# A nanobody on the helical face of a lactose EIIA protein

## The surface under the binder

The binder covers a mostly helical face of its target, the lactose-specific EIIA component of a Vagococcus phosphotransferase (PTS) sugar-uptake system. Much of this face is greasy, but acidic, polar and histidine side chains interrupt it, so a good partner needs both oily contacts and well-placed charge. The binder is a nanobody, a single antibody domain that reaches out with three loops, CDR1 to CDR3. Every structure and binding effect described here is a computer prediction; none has been measured at the bench.

Target sequence: MDQQMQAFQIIAKAGDAFSKQMEAISLAGDNQFEKAEELLESAKEDLNAAHQVQTDILTAEAQGTPMETTPIIVHAQDHLTKAMMGDFFVREQIKLYKRIEKLENK

Starting nanobody: QVQLVESGGALVQPGGSLRLSCAASGFTISSDLLRWYRQAPGKEREWVAGMDTELGVTSYEDSVKGRFTISRDDARNTVYLQMNSLKPEDTAVYYCNVNGWRSYWGQGTQVTVSS

Residues are numbered sequentially along each chain. In the starting model, the binder's L33 and W47 meet the target's F8, while W101 covers F18 and M22. Binder R35 forms a salt bridge with target D16, and V57 rests on Q4 and I72. Each variant below is built on the current lead, which at first is this starting design.

## CDR2 and its neighbors over the first helix

The first variant combines R35D, E54Q, S59R and S103Y. In the current lead, R35 pairs with target D16, E54 lies against H75, S59 sits on M5 and F8, and S103 just grazes S19. The predicted effect of the four swaps on target engagement is a large reduction relative to the current lead, which stays as it was. The model offers no reliable placement for the new side chains. R35D may contribute, since it sets an acid opposite the acidic D16, but the swaps are not separated here.

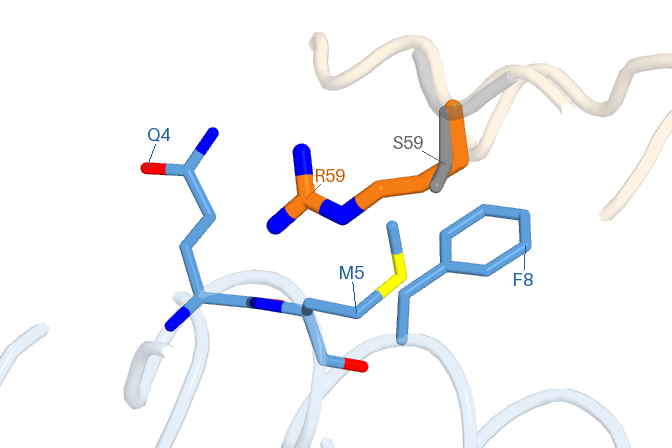
Close-up of S59R laid onto the earlier design's pose, with the old side chain in gray, the new one in orange and target residues Q4, M5 and F8 in blue. Throughout, dashed lines are the polar contacts of just the one model drawn; the text follows the consensus of the predictions, so the two can differ.

The next variant makes one swap, G50L. G50 is a CDR2 glycine that only brushes target F8. Following G50L, predicted binding to the target is greatly reduced, and the current lead is kept. L50 has no dependable position in the model. A likely reason is size: glycine has no side chain, and leucine's may not fit so close to the target.

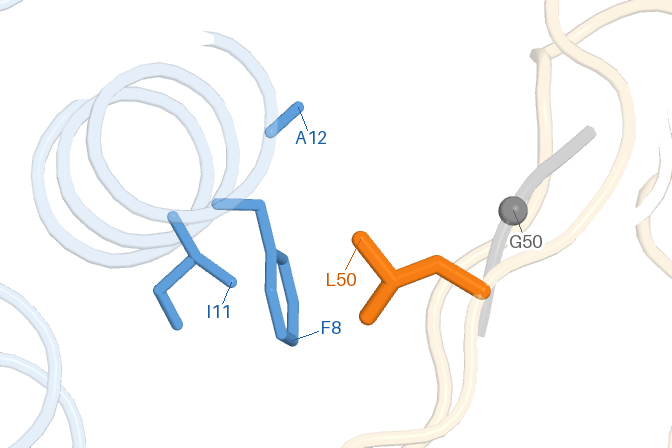
Close-up of G50L with target residues F8, I11 and A12.

Now E54R, L55D, N99I and R102Y go in together. E54 leans on target H75, and L55 covers P71, I72 and H75. In CDR3, N99 hydrogen-bonds to S19, which R102 scarcely reaches. With these swaps, the binder appears, in the model, to bind the target far less tightly, so the current lead stands. No trustworthy contacts emerge. L55D may be one burden, because it puts a charge where an oily side chain met P71 and I72, though the group hides each swap's share.

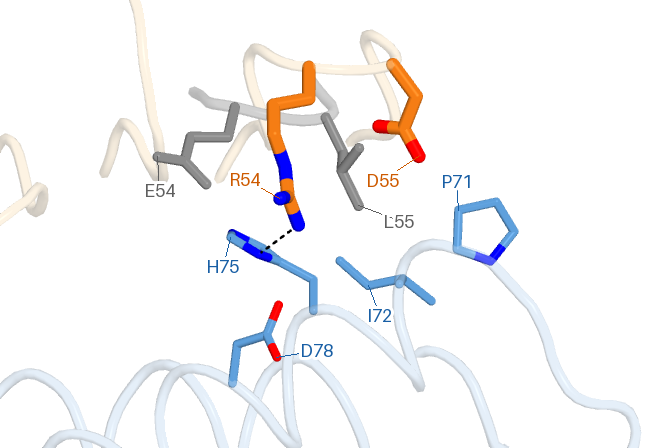
Close-up of L55D and E54R with target residues P71, I72, H75 and D78.

Another combination carries L33N, R35Y, E54I and S59Y. L33 sits on target F8 and A12, R35 holds its salt bridge with D16, E54 touches H75, and S59 rests on M5 and F8. Per the model, the four swaps together probably lower affinity for the target by a wide margin, and the current lead does not change. Their contacts cannot be read with confidence. Polar N33 is perhaps a poor match for greasy F8, but nothing here isolates it.

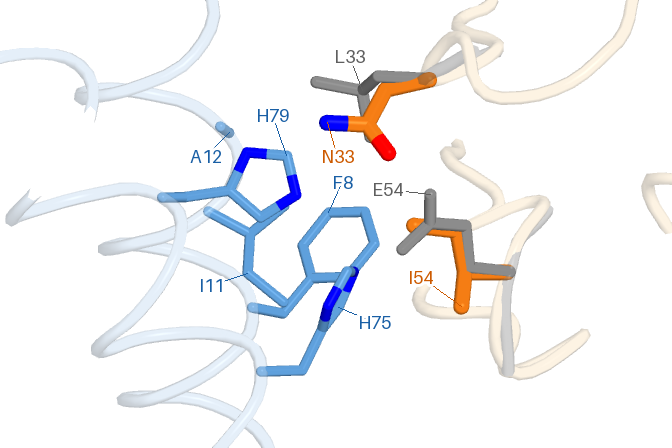
Close-up of L33N and E54I laid onto the earlier design's pose, with target residues F8, I11, A12, H75 and H79.

The following variant joins R35H, G50Q, N99F and R102H. The old residues are the R35 partner of target D16, the glycine beside F8, the N99 that hydrogen-bonds to S19, and R102 at the edge of S19. Our model estimates that this set strongly diminishes binding, leaving the current lead in place. Again the new contacts are unresolved. G50Q, like G50L, adds bulk at the glycine, which might explain much of the loss, but the other three swaps could matter too.

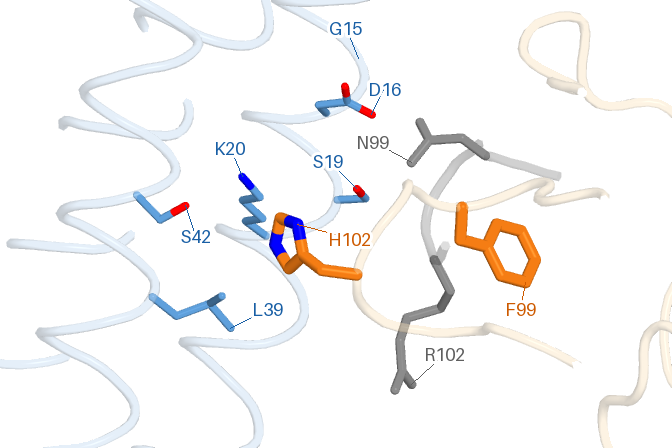
Close-up of N99F and R102H laid onto the earlier design's pose, with target residues G15, D16, S19, K20, L39 and S42.

S59R now appears on its own. S59 is the small CDR2 residue resting on target M5 and F8. Introducing S59R into the binder raises its predicted affinity for the target, and the swap is carried forward in a new current lead. R59 still covers M5 and F8 and now reaches Q4, while V57 gives up its own contact with Q4. The longer side chain probably covers more of the target. The first variant's failure therefore can't be pinned on S59R alone.

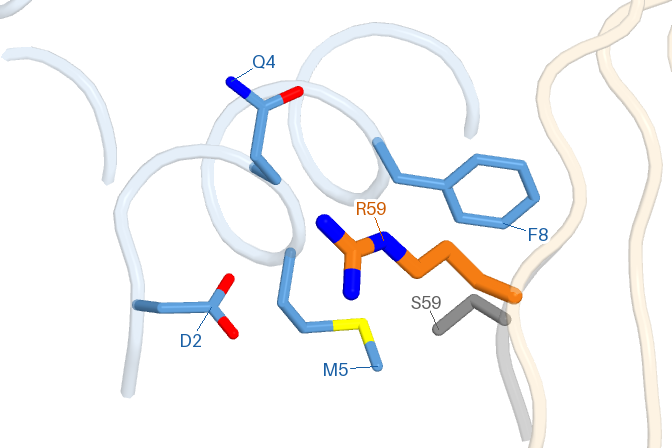
Close-up of S59R with target residues D2, Q4, M5 and F8.

## CDR2 and CDR3 across the middle of the face

The next variant brings D52I, L55F, N99R and R102S. In the current lead, D52 hydrogen-bonds to target H75, and L55 lies over P71, I72 and H75. N99 hydrogen-bonds to D16 and S19, and R102 to S26. The predicted effect of the group on target engagement is an improvement relative to the current lead, so all four swaps are carried forward.

I52 now meets F8, I11 and I72, and F55 keeps L55's three partners. R99 forms a salt bridge with D16, hydrogen-bonds to the backbone of I11 and A12, and rests on G15. S102 only grazes S19, but the backbones of G100 and W101 each hydrogen-bond to it. V57 regains Q4, while E54 loses most of its hold on H75. The positive charge of R99 beside acidic D16 is a plausible source of gain, though the credit belongs to the group.

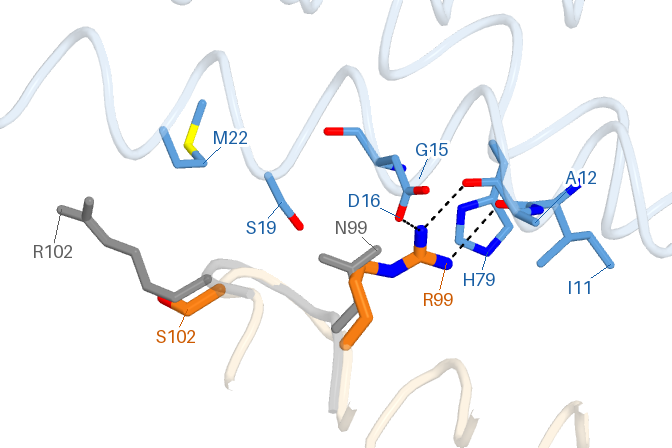
Close-up of N99R and R102S with target residues I11, A12, G15, D16, S19, M22 and H79.

## CDR1 and CDR2 beside the histidines

E54N tests a residue that now merely skims target H75. Following this swap, predicted binding to the target is essentially unaltered, and the current lead keeps E54. N54 makes no lasting contact, while the binder's D32 picks up hydrogen bonds to H75 and H79. With so little contact at stake, position 54 probably had little to lose.

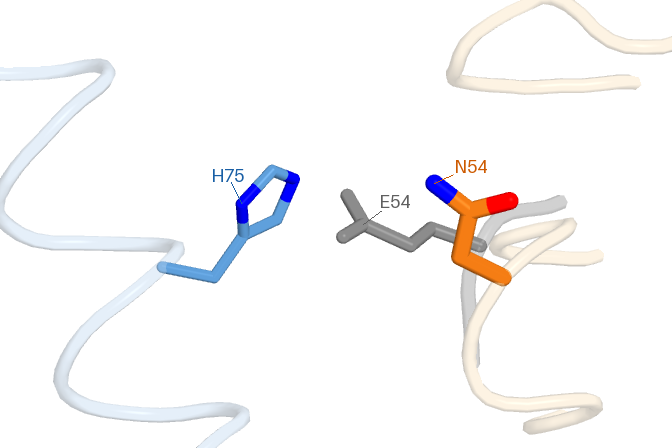
Close-up of E54N with target residue H75.

The next set is D32G, L33Y, I52L and E54R. D32 rests on target H79, L33 on F8 and A12, and I52 on F8, I11 and I72; E54 barely meets H75. With these swaps, the binder appears, in the model, to bind the target much less tightly, and the current lead is retained. No contacts can be trusted. D32G removes the side chain that met H79, a possible factor among four.

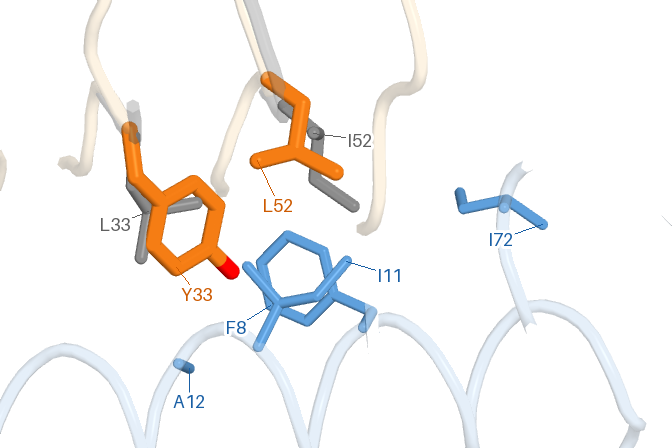
Close-up of I52L and L33Y laid onto the earlier design's pose, with target residues F8, I11, A12 and I72.

G50N returns to the glycine near target F8. Per the model, this single swap probably lowers affinity for the target severely, so the current lead keeps G50. N50 cannot be placed with confidence. Asparagine is smaller than leucine and polar, so the difficulty seems to be having a side chain here, not having a greasy one.

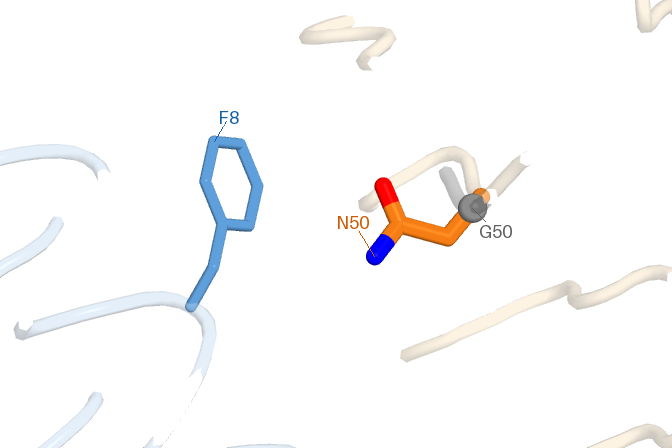
Close-up of G50N with target residue F8.

D32E lengthens the acid that sits on target H79. Our model estimates that the swap does not meaningfully change binding, and the current lead stays with D32. E32 keeps the H79 contact and adds a salt bridge with K82. The negative charge is preserved, which probably explains the tolerance; the extra salt bridge brings no clear predicted gain.

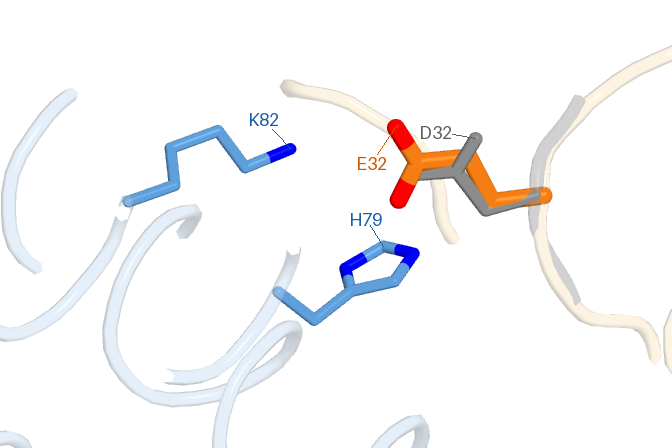
Close-up of D32E with target residues H79 and K82.

A further variant unites D32G, R59D, R99Y and S102A. D32 touches target H79. R59 now has a salt bridge with D2 as well as contact with M5 and F8, R99 binds D16 and its surroundings, and S102 hardly meets S19. Introducing the four swaps into the binder sharply lowers its predicted affinity for the target, and none is adopted. The resulting contacts are unclear. R59D would set acid near acidic D2, one likely handicap in a group that cannot be untangled.

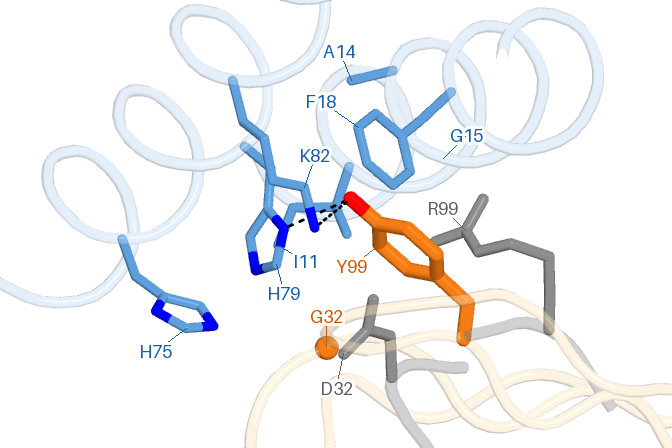
Close-up of R99Y and D32G with target residues I11, A14, G15, F18, H75, H79 and K82.

D32L replaces the acid beside target H79 with an oily side chain. The predicted effect on target engagement is a severe reduction relative to the current lead, which remains unchanged. L32 finds no reliable position. Leucine is not much larger than aspartate, so the lost negative charge is the likelier problem, with basic K82 close by.

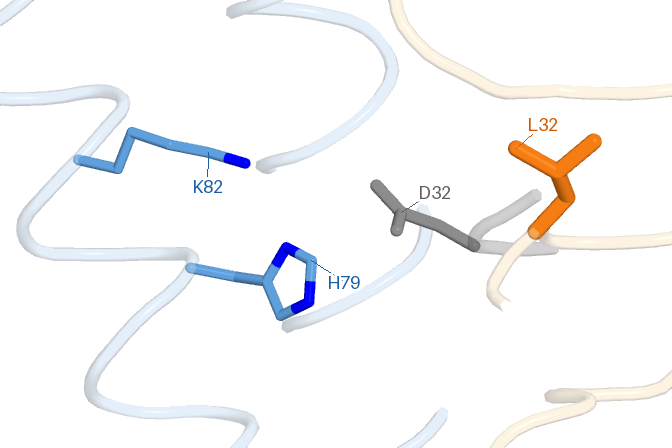
Close-up of D32L with target residues H79 and K82.

L33A, I52D, E54D and S102M come next. L33 covers target F8 and A12, I52 lies among F8, I11 and I72, and E54 and S102 have only faint contact with H75 and S19. Following these swaps, predicted binding to the target is drastically reduced, and the current lead holds. The model settles on no credible contacts. I52D would push a charge against greasy residues, which may hurt, but it is not tested alone.

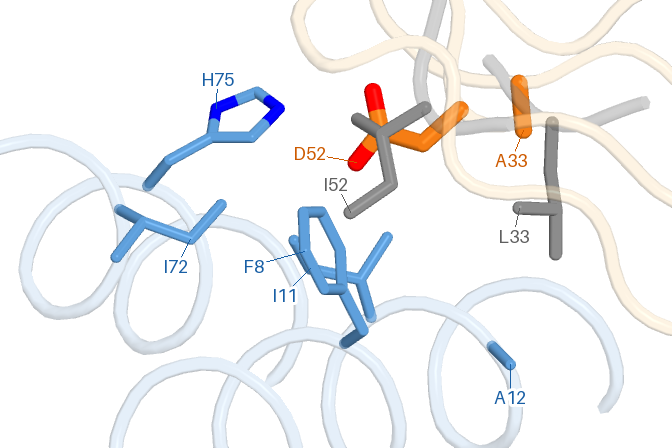
Close-up of I52D and L33A with target residues F8, I11, A12, I72 and H75.

D32H puts a histidine where the acid rests on target H79. With D32H, the binder appears, in the model, to bind the target far less tightly, so D32 stays in the current lead. H32 keeps no steady contact with the target. As with D32L, the negative charge is gone, which is the probable reason.

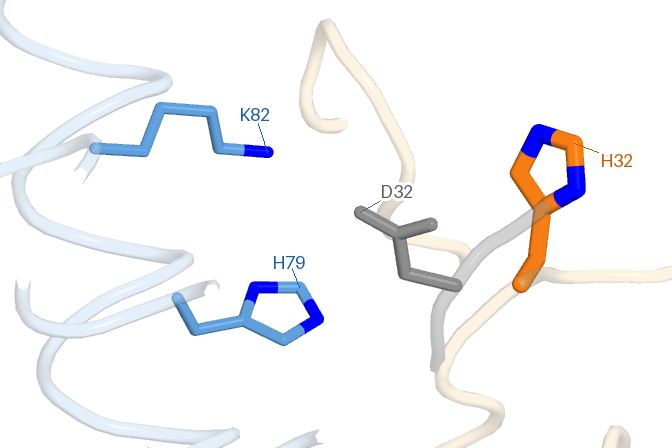
Close-up of D32H with target residues H79 and K82.

## The CDR2 tip and the CDR3 loop

This variant combines I52L, F55V, R99Q and G100H. I52 meets target F8, I11 and I72, and F55 covers P71, I72 and H75. R99 grips D16 and the backbone of I11 and A12, and the backbone of G100 hydrogen-bonds to S19. Per the model, the four swaps together probably lower affinity for the target heavily, and the current lead is untouched. No new contact is dependable. R99Q gives up the charge that pairs with D16, a likely but unproven contributor.

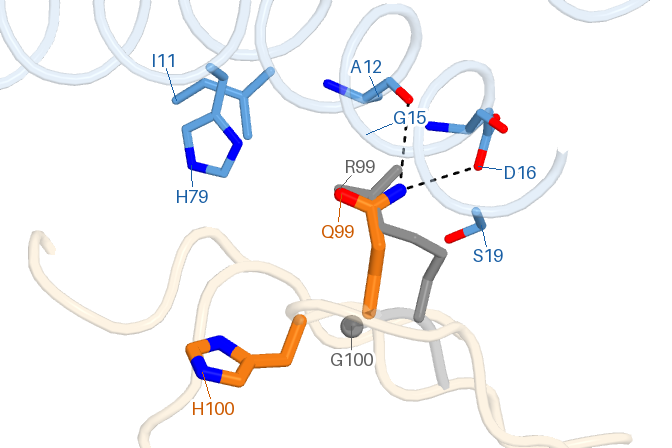
Close-up of R99Q and G100H with target residues I11, A12, G15, D16, S19 and H79.

F55Q changes only the aromatic residue over target P71, I72 and H75. Our model estimates that the swap diminishes binding, a clear loss though not a collapse, and the current lead keeps F55. Q55 just grazes H75, and a new hydrogen bond from D32 to H79 does not make up for it. Polar glutamine probably suits the oily P71 and I72 less well than phenylalanine does.

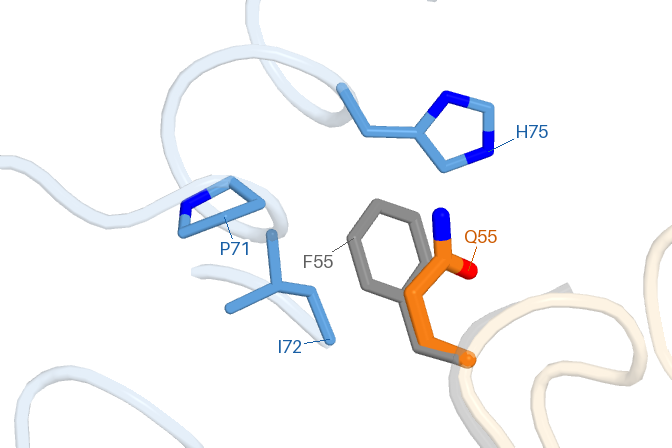
Close-up of F55Q with target residues P71, I72 and H75.

R99E reverses the charge of the residue that bridges to target D16, hydrogen-bonds to the backbone of I11 and A12, and rests on G15. Introducing R99E into the binder lowers its predicted affinity for the target dramatically, and the current lead retains R99. E99 has no trustworthy placement. Two acids facing each other would be expected to repel.

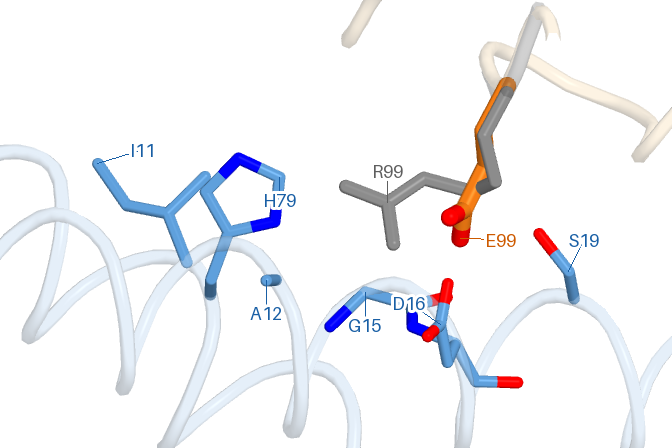
Close-up of R99E laid onto the earlier design's pose, with target residues I11, A12, G15, D16, S19 and H79.

F55L, R59S, R99E and G100D are then combined. F55 covers target P71, I72 and H75; R59 bridges to D2 and rests on M5 and F8; R99 pairs with D16; and G100 offers its backbone to S19. The predicted effect on target engagement is again a large reduction relative to the current lead, and no swap is kept. The new contacts remain undefined. R99E alone gave a similarly large predicted loss, so it may be enough to account for this one, leaving the other three unjudged.

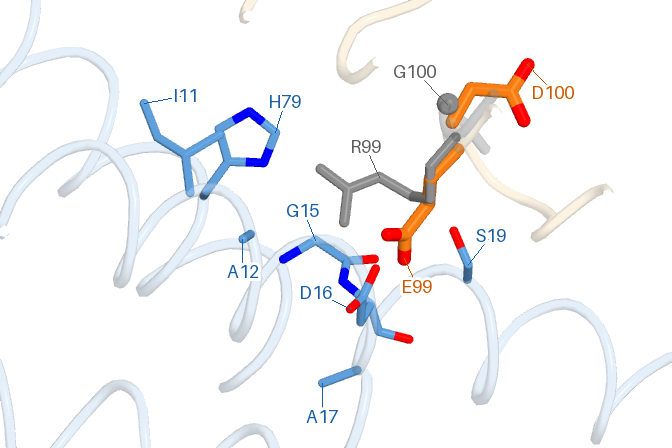
Close-up of R99E and G100D laid onto the earlier design's pose, with target residues I11, A12, G15, D16, A17, S19 and H79.

## The final complex

The overall best is the current lead that carries S59R, D52I, L55F, N99R and R102S. It is predicted to be far better than the starting design, with moderate confidence in its modelled interface.

Final nanobody: QVQLVESGGALVQPGGSLRLSCAASGFTISSDLLRWYRQAPGKEREWVAGMITEFGVTRYEDSVKGRFTISRDDARNTVYLQMNSLKPEDTAVYYCNVRGWSSYWGQGTQVTVSS

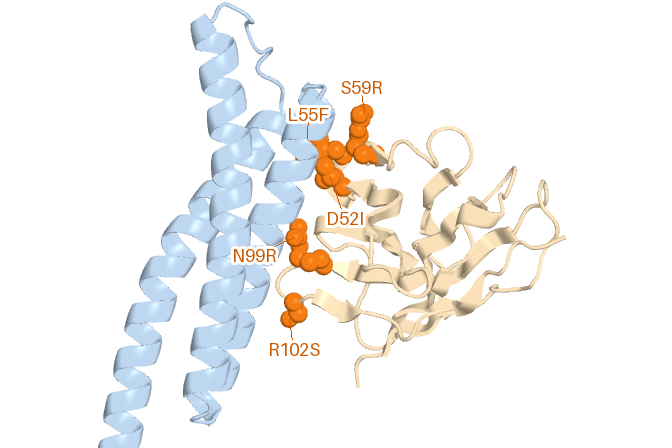
The whole final complex, with the target in pale blue, the binder in pale orange and the side chains that differ from the start shown as orange spheres.

## What this target wants from a binder

The predictions favor positive charge facing the target's acids. R99 answers D16, and its reversal to glutamate is costly even alone. R59 reaches D2 while covering M5 and F8, and S59R helps by itself. R35 also pairs with D16; every variant that replaces it fails, but always alongside other swaps, so its importance is likely, not shown.

Near H79 and K82, position 32 wants an acid. Aspartate and glutamate perform alike, whereas leucine and histidine each fail alone.

The greasy middle calls for oily side chains. F55 suits P71 and I72 better than glutamine does. I52 and L33 fit the pattern through their contacts with F8, but their replacements were tried only in groups. V57, W47 and W101 also line this face and were never varied, so their value rests on contacts alone.

G50 is best left as glycine: leucine and asparagine each fail there, and glutamine fails within a group. Position 54 is more forgiving, at least toward asparagine. Above all, the predictions advise against acids facing D16, side chains at position 50, and loss of the negative charge at position 32.